How does an antibody hold a surface where greasy side chains, charged groups and exposed backbone lie side by side? It has to cover the first without leaving the others buried and unpaired. That is the problem posed by our target, a DUF2442 domain-containing protein from Thermotogae.

Here is the target: MSIGVKSIKSCKPYQLILEFSNGEERAIDLEGILNKGKFSELRDPKVFCSACISFDTIQWSNGLDICPEYLFDHSRPIAALR

And here is the starting antibody Fv: VH: QVQLQESGPGLVKPSETLSLTCTVSGFSVNENYLHWVRQAPGKGLEWLGVINQNGQTRYNTPFTSRLTISVDTSKNQFSLKLSSVTAADTAVYYCARQGLGLRWHWGQGTLVTVSS VL: EIVLTQSPDFQSVTPKEKVTITCRASQSDFVEPHWYQQKPDQSPKLLIKHDSTLMSGIPSRFSGSGSGTDFTLTINSLEAEDAATYYCQQGLTRRRTFGQGTKLEIK

Computed backbone of the complex, before any changes:
Amino acid sequence: MSIGVKSIKSCKPYQLILEFSNGEERAIDLEGILNKGKFSELRDPKVFCSACISFDTIQWSNGLDICPEYLFDHSRPIAALR
Amino acid sequence: QVQLQESGPGLVKPSETLSLTCTVSGFSVNENYLHWVRQAPGKGLEWLGVINQNGQTRYNTPFTSRLTISVDTSKNQFSLKLSSVTAADTAVYYCARQGLGLRWHWGQGTLVTVSS
Amino acid sequence: EIVLTQSPDFQSVTPKEKVTITCRASQSDFVEPHWYQQKPDQSPKLLIKHDSTLMSGIPSRFSGSGSGTDFTLTINSLEAEDAATYYCQQGLTRRRTFGQGTKLEIK
Repeated sequence: MSIGVKSIKSCKPYQLILEFSNGEERAIDLEGILNKGKFSELRDPKVFCSACISFDTIQWSNGLDICPEYLFDHSRPIAALR
Repeated sequence: QVQLQESGPGLVKPSETLSLTCTVSGFSVNENYLHWVRQAPGKGLEWLGVINQNGQTRYNTPFTSRLTISVDTSKNQFSLKLSSVTAADTAVYYCARQGLGLRWHWGQGTLVTVSS
Repeated sequence: EIVLTQSPDFQSVTPKEKVTITCRASQSDFVEPHWYQQKPDQSPKLLIKHDSTLMSGIPSRFSGSGSGTDFTLTINSLEAEDAATYYCQQGLTRRRTFGQGTKLEIK
């Protein structure tokens, strides 16, 4: 079974909480990619929180997306009621 | 174990539709990313497209008007149709499953020749 | 659209040498490429994902690095079994395009 992003639970620049197809909710901090080419456009909070689900991953209003395996590998689990 | 096998005609006439089927075992076609990739003789790999577990497709730009990838869950198969073929479409065609950790499982490939 | 251009197209190599293969993306858009090895009459094999992450079971003599638009695959001490064609691949889910390939042959 492949891994994909099912939903975006919250957006707070520059962190997302994502639900993955395996049922896990995970937090990812994307600040580290904001110095890379067109990803610098995500520094605008309106663009960053424009993220929506497209083809099992997140896609921003400027057309960028990220591989869901990258999102999973670079995120961390969220323990309920921490 | 995970296995994929391409099948279909090895010879297709120009202007006709190239049609291939990938029969799989060890996984379900509706639970995976499934790819078609081809390699012309003596050339590099060319990614054609992908279908996800919801039946949505994404095609490499040159193929968007000619390529259809579909799934038959009852037969545990997925397929490729490439319309209006020319000699440039002669290649070995691979089906592949993209699993967890980007671990791909490939079919052995099937040569399709486009010739009059 | 992003084009991946590899260099060199072909290299004749001697065992024990360090070999570097480059992959350059045509645009400033971020790309974290994957690296594949393909031997004659075999399907491609994933060596490195996301620029630098070595896949399980791949020898440690293989490594990847890079940033921006310039990426490299390094074989630190070439072995005869490493004669193959190497591809970088764009890592985006909806765009899995390959570089043109780099063929390594043993001298």

Every structure and outcome you will meet is a computed prediction, untested at the bench. Numbering is sequential along each chain. I label antibody residues heavy or light, and unlabelled residues belong to the target.

At the outset, the heavy chain covers the target's N-terminus, F55, D56 and E69, while the light chain forms salt bridges with K36, D65 and D73. A script picks the swaps, and each mutant is built on and compared with the best design so far, the reference.

We begin with heavy Q53L and light V31L, where neither original residue has a steady target contact. The mutant scores above the start and becomes the reference. Heavy L53 lies against D56 and hydrogen bonds to it through its backbone, while light L31 reaches I33, F39, I66 and Y70. Filling that hydrophobic pocket plausibly helps, though either swap could contribute.

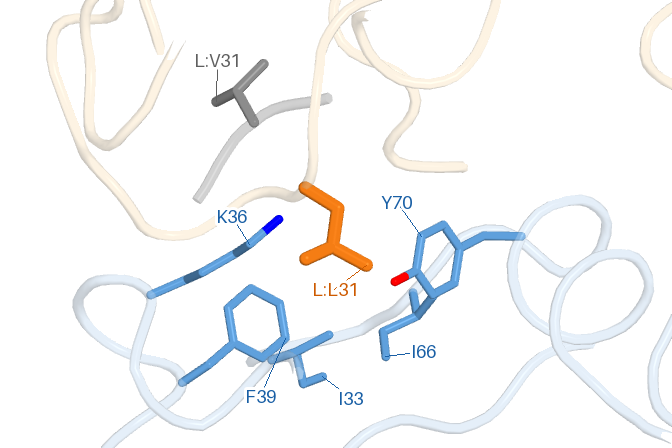
Light V31L is shown among I33, F39, I66 and Y70, with the old side chain gray, the new one orange and target residues blue. Each close-up shows one of several predicted models, with close polar atoms joined by dashes; only those that persist from model to model count as bonds in the text.

Next come heavy N54S and light T93F. The asparagine hydrogen bonds to D56, and the threonine rests on C67 and P68. Predicted binding is essentially unchanged, so the reference stays. The serine only grazes D56, while the phenylalanine adds contact with F55, so a loss and a gain may cancel.

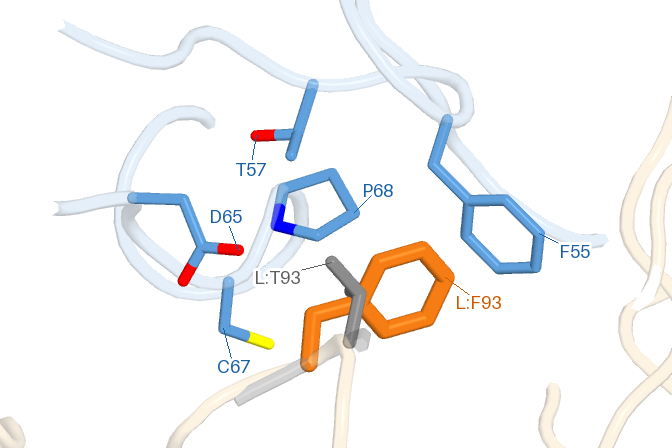
Light T93F appears beside F55, C67 and P68.

Now take heavy N52K with light L31Q. Heavy N52 touches F55 and hydrogen bonds to D56, and light L31 occupies the pocket. This mutant scores far below the reference. The lysine forms a salt bridge with D56, but the glutamine keeps only F39 from the pocket, adding a bond to the D65 backbone. Hydrogen bonds to the N-terminus also disappear, so the damage may be spread across both chains.

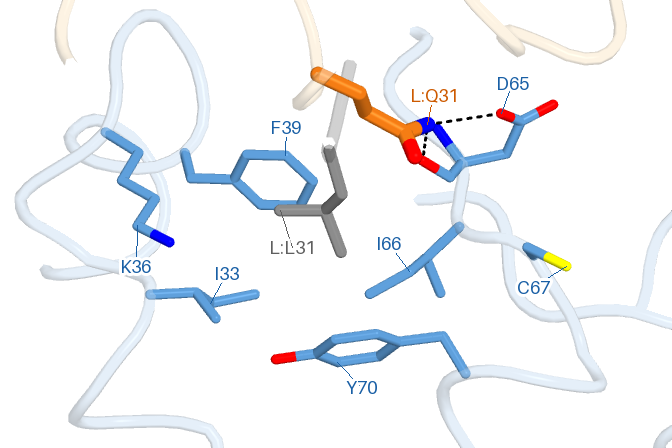
Light L31Q is drawn with I33, F39, D65, I66 and Y70.

What about heavy Y33R/G99V? The tyrosine lies against S2, I3, D56 and P68, and the glycine just brushes M1 and S2. Predicted binding is weaker. Arginine pairs with D56 and E69 but gives up packing against I3 and P68, and valine finds no steady partner. Salt bridges may be a poor substitute for the ring's broad contact.

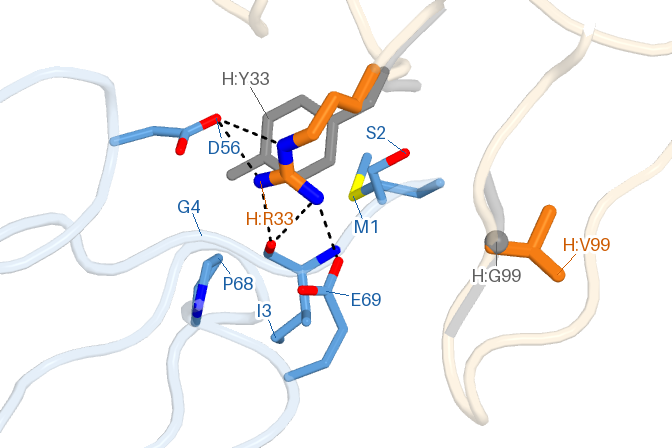
Heavy Y33R/G99V is shown with S2, I3, D56, P68 and E69.

Heavy R97W/L100T arrives with light L31S. Heavy R97 grazes M1, heavy L100 touches I3 and F72 and bonds to the M1 backbone, and light L31 fills the pocket. The result scores below the reference. Tryptophan makes no lasting contact, and threonine and serine only skim the target. Losing the packing of both leucines is a likely cost.

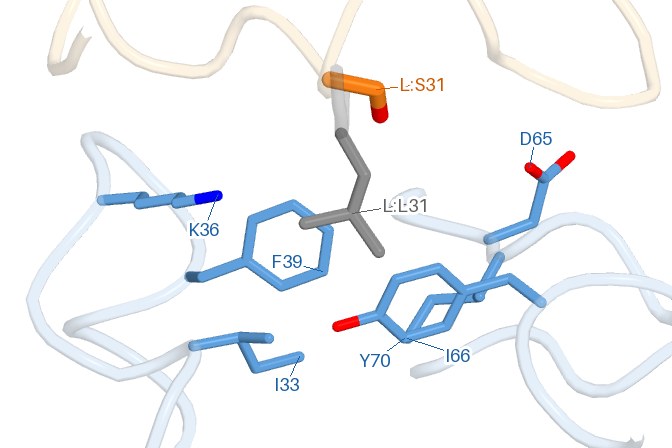
Light L31S appears with I33, F39, I66 and Y70.

Consider heavy E31G/R58K with light L31N. Heavy E31 bonds to S2 backbone to backbone, heavy R58 leans on F55, and light L31 is our pocket residue. The mutant scores about level with the reference, which we keep. Both heavy contacts survive, and the asparagine hydrogen bonds to the backbones of D65 and C67. Well-placed polar bonds may therefore make up for lost pocket packing.

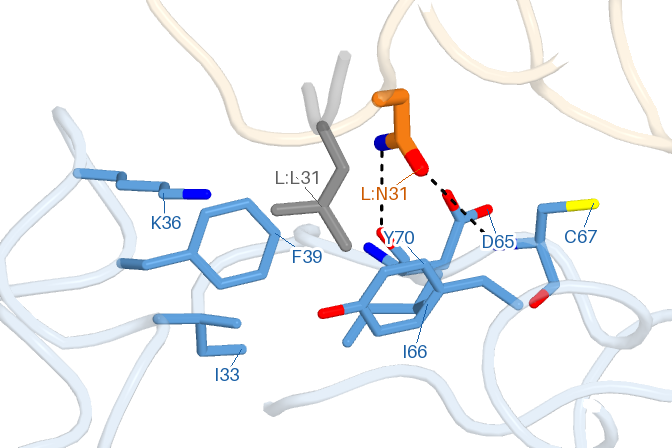
Light L31N is drawn with F39, D65, I66, C67 and Y70.

Heavy Y33H/N52R replaces the tyrosine spanning S2, I3, D56 and P68, and the asparagine beside F55 and D56. Here predicted binding weakens. Histidine hydrogen bonds to D56 but lets go of I3 and P68. Arginine stays against F55 and D56 without the asparagine's hydrogen bond, and heavy N54 loses its own bond to D56. Any of these losses could matter.

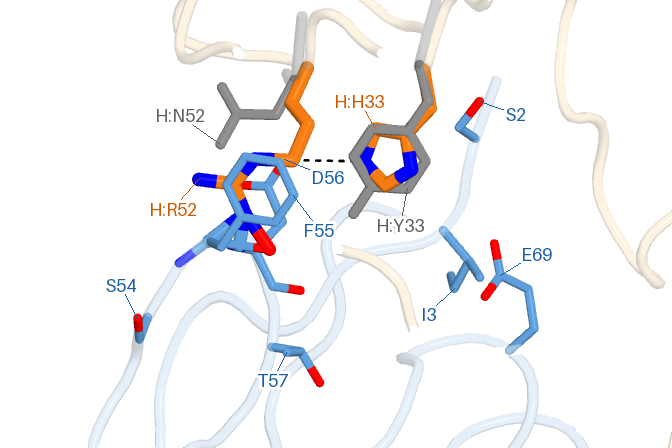
Heavy Y33H/N52R is shown with S2, I3, F55 and D56.

Then we have heavy Q98S and light L31Y. The glutamine hydrogen bonds to S2 and E69, and the leucine sits in the pocket. Predicted binding is much weaker. Serine keeps the backbone bond to S2 but misses E69, tyrosine has no steady contact, and heavy L53 comes away from D56. Perhaps the ring is too bulky for the pocket, though the heavy swap may share the blame.

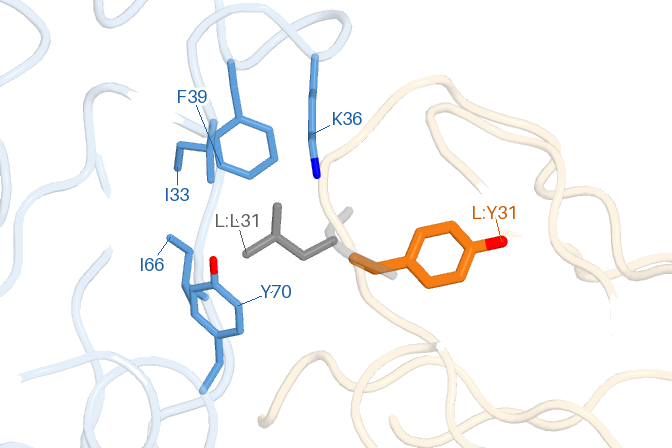
Light L31Y appears with I33, F39, I66 and Y70.

In heavy N30S/R58S/W104I, only the arginine has a steady target contact to begin with, against F55. This mutant scores above the reference and takes its place. Heavy S58 still touches F55, and the other two positions remain out of contact. Light T93 gains F55, while light R94 loses its packing against D65. These small shifts do not clearly explain the gain.

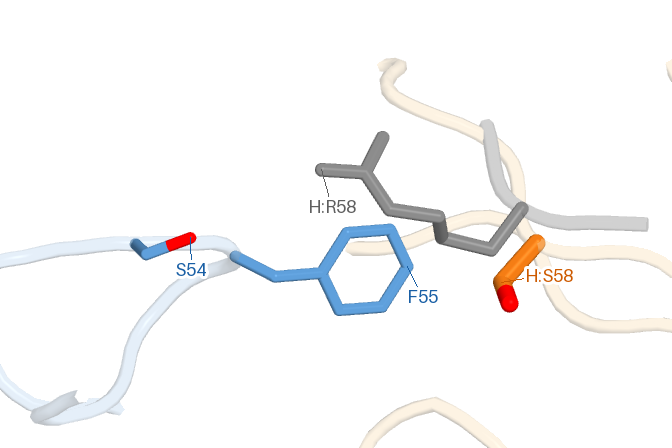
Heavy R58S is drawn beside S54 and F55.

On that background come heavy L102Y and light T93P. The leucine touches E69, and the threonine meets F55, T57 and P68. Predicted binding is stronger, and both swaps join the reference. Tyrosine covers C67 as well as E69, while proline settles against T57, D65, I66 and C67. A closer fit around C67 is a reasonable explanation, perhaps helped by proline stiffening its loop.

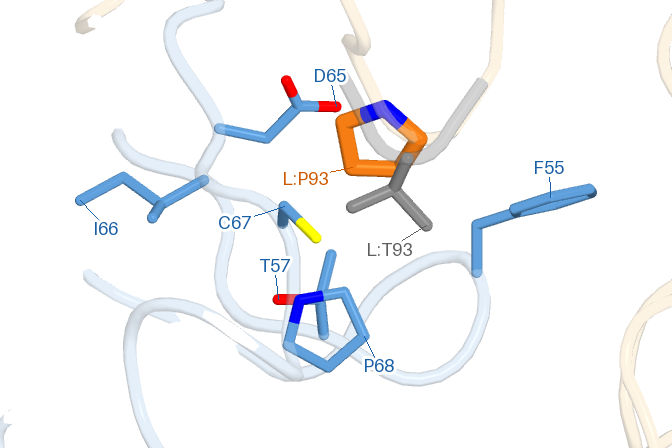
Light T93P is shown with T57, D65, I66 and C67.

Heavy S58R/Y102T changes the serine on F55 and the tyrosine on C67 and E69. It scores far below the reference. Arginine still meets F55, but threonine loses C67 and hardly reaches E69, and packing against I3 and F72 loosens elsewhere. The missing ring is a likely cause, although we cannot clear the arginine.

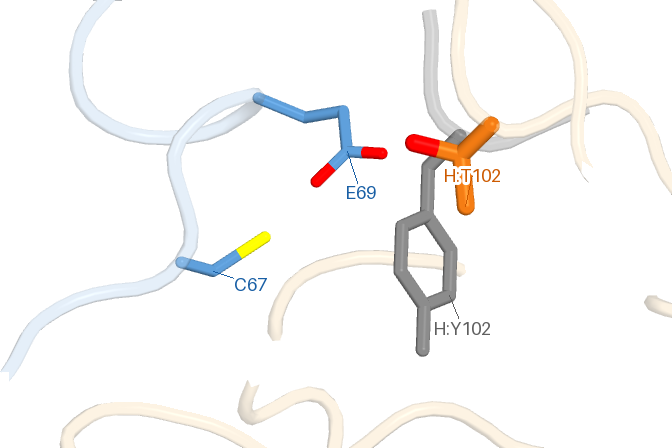
Heavy Y102T appears beside C67 and E69.

Now combine heavy E31D/L53Y with light G91D. Heavy E31 bonds to the S2 backbone, heavy L53 holds D56, and light G91 grazes C67. Predicted binding weakens sharply. Heavy D31 loses the backbone bond, heavy Y53 touches S21 and D56, and heavy Y33 slips off I3 and P68. Light D91 presses on C67 with its charge close to E69, so repulsion may be part of the cost.

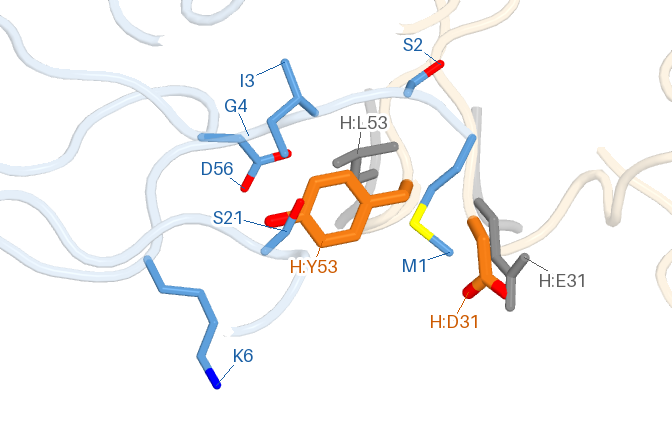
Heavy E31D/L53Y is drawn with M1, S2, S21 and D56.

Light D29E/H50Q alters an aspartate that skims K38, F39 and L64, and a histidine resting on Y70. The pair scores below the reference. Glutamate gains packing against L64, but glutamine makes only glancing contact with E69, Y70 and D73. Losing the ring against Y70 may matter, as may the bonds that heavy N32 loses to S2.

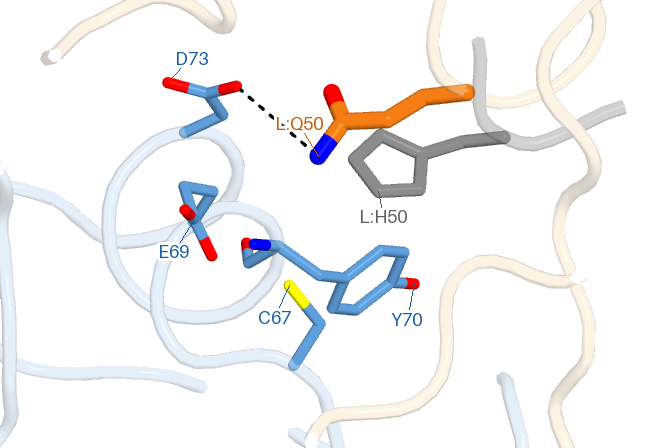
Light H50Q is shown with E69, Y70 and D73.

Heavy Y33I is paired with light P93H. The tyrosine covers S2, I3, D56 and P68, and the proline covers T57 and D65 through C67. Predicted binding comes out weaker. Isoleucine retains only S2. Histidine keeps T57 and C67 but trades D65 and I66 for P68 and F55, bonding to the latter's backbone. The shrunken contact at heavy 33 is a plausible culprit, though this mutant does not isolate it.

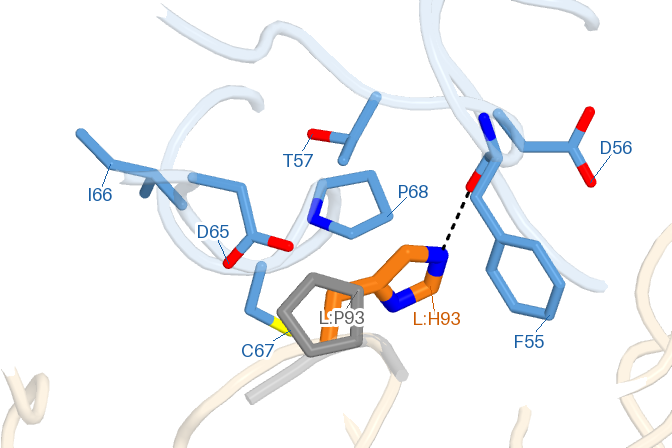
Light P93H appears with F55, T57, D65, I66, C67 and P68.

Try heavy Y33F/L100E with light L92I. Besides that same tyrosine, we replace the heavy leucine on I3 and F72 and a light leucine that brushes D65. There is no appreciable change in predicted binding, and the reference stands. Phenylalanine keeps S2, D56 and P68, glutamate keeps only the backbone bond to M1, and isoleucine still brushes D65. This suggests that neither the tyrosine hydroxyl nor the heavy L100 side chain is essential.

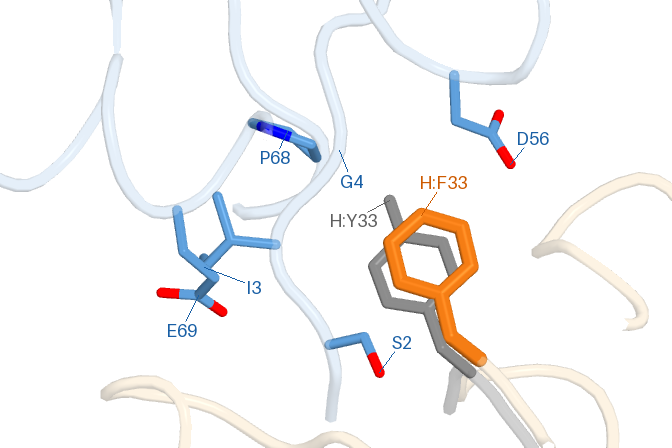
Heavy Y33F is drawn with S2, I3, D56 and P68.

Heavy Y33W/L53Q comes with light R94K. Both heavy residues touch D56, the tyrosine also spanning S2, I3 and P68, while the arginine engages S54, F55 and D65. The mutant roughly ties with the reference and is set aside. Tryptophan covers S2, F55, D56 and P68, glutamine hydrogen bonds to S21 and D56, and lysine keeps only F55. The new heavy contacts may offset the lost salt bridge to D65.

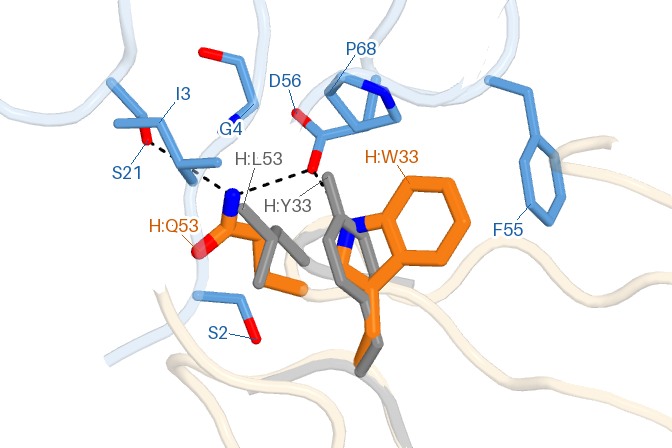
Heavy Y33W/L53Q is shown with S2, S21, F55, D56 and P68.

Light D29L/F30P changes two residues that graze F39, the aspartate also skimming K38 and L64. It scores below the reference. Proline rests on F39, leucine finds no steady partner, and nearby light S28 loses its packing against G37 and a backbone bond to K38. I would infer that the loop changes shape.

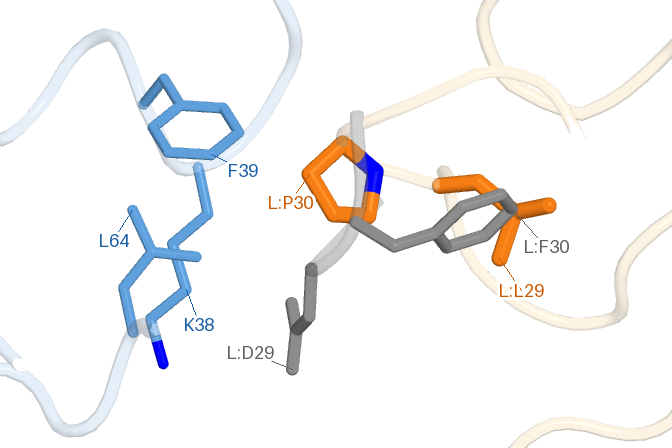
Light D29L/F30P appears with K38, F39 and L64.

Heavy S58N/Y102L revisits the serine against F55 and the tyrosine across C67 and E69. Predicted binding is weaker than for the reference. Asparagine keeps F55, leucine reaches only E69, and heavy Q98 loses its hold on E69. This again points toward the ring at heavy 102, although that position never changes alone.

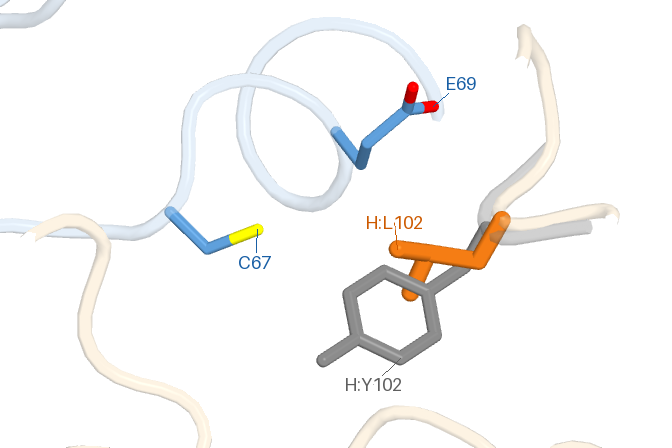
Heavy Y102L is drawn beside C67 and E69.

The best design overall thus carries heavy N30S/Q53L/R58S/L102Y/W104I and light V31L/T93P. It scores far above the start, and its interface is predicted with confidence.

Here is its sequence: VH: QVQLQESGPGLVKPSETLSLTCTVSGFSVSENYLHWVRQAPGKGLEWLGVINLNGQTSYNTPFTSRLTISVDTSKNQFSLKLSSVTAADTAVYYCARQGLGYRIHWGQGTLVTVSS VL: EIVLTQSPDFQSVTPKEKVTITCRASQSDFLEPHWYQQKPDQSPKLLIKHDSTLMSGIPSRFSGSGSGTDFTLTINSLEAEDAATYYCQQGLPRRRTFGQGTKLEIK

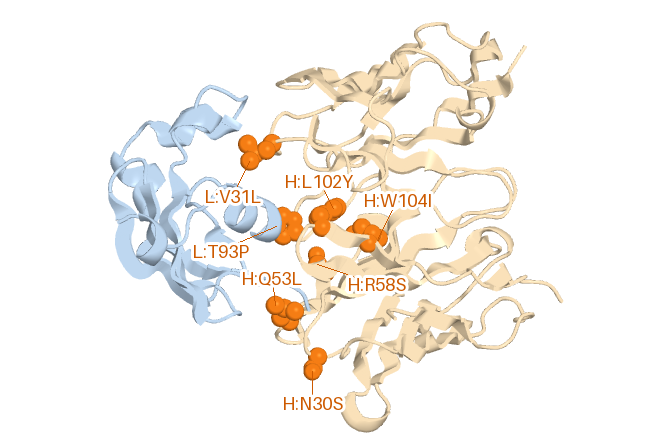
The whole final complex is shown with the target pale blue, the binder pale orange and side chains that differ from the start as orange spheres.

So what does this target want? Since the swaps always come in groups, the lessons are inferences. On the heavy chain, the predictions favor a large aromatic at 33 that spans S2, D56 and P68: tyrosine, or apparently phenylalanine or tryptophan. They favor tyrosine at heavy 102 over C67 and E69, with heavy Q98 bonding to E69 and heavy N52 and N54 offering neutral hydrogen bonds to D56. A small serine suffices at heavy 58 beside F55, and the N-terminus is held largely through backbone bonds from heavy 31, 33, 98 and 100.

On the light chain, the predictions favor leucine at 31 in the pocket of I33, F39, I66 and Y70, with asparagine a possible polar alternative. They also favor proline at light 93 along D65 through C67 and histidine at light 50 against Y70, with salt bridges from light E32, K49 and R94 completing the interface.

They disfavor designs with arginine, histidine or isoleucine at heavy 33, a long positive side chain at heavy 52, or glutamine, serine or tyrosine at light 31. The same goes for designs that drop the ring at heavy 102, put an acid at light 91 near E69, or disturb the loop around light S28. Even beside this target's acidic residues, an added salt bridge is no guarantee of stronger predicted binding when packing and hydrogen bonds are lost along the way.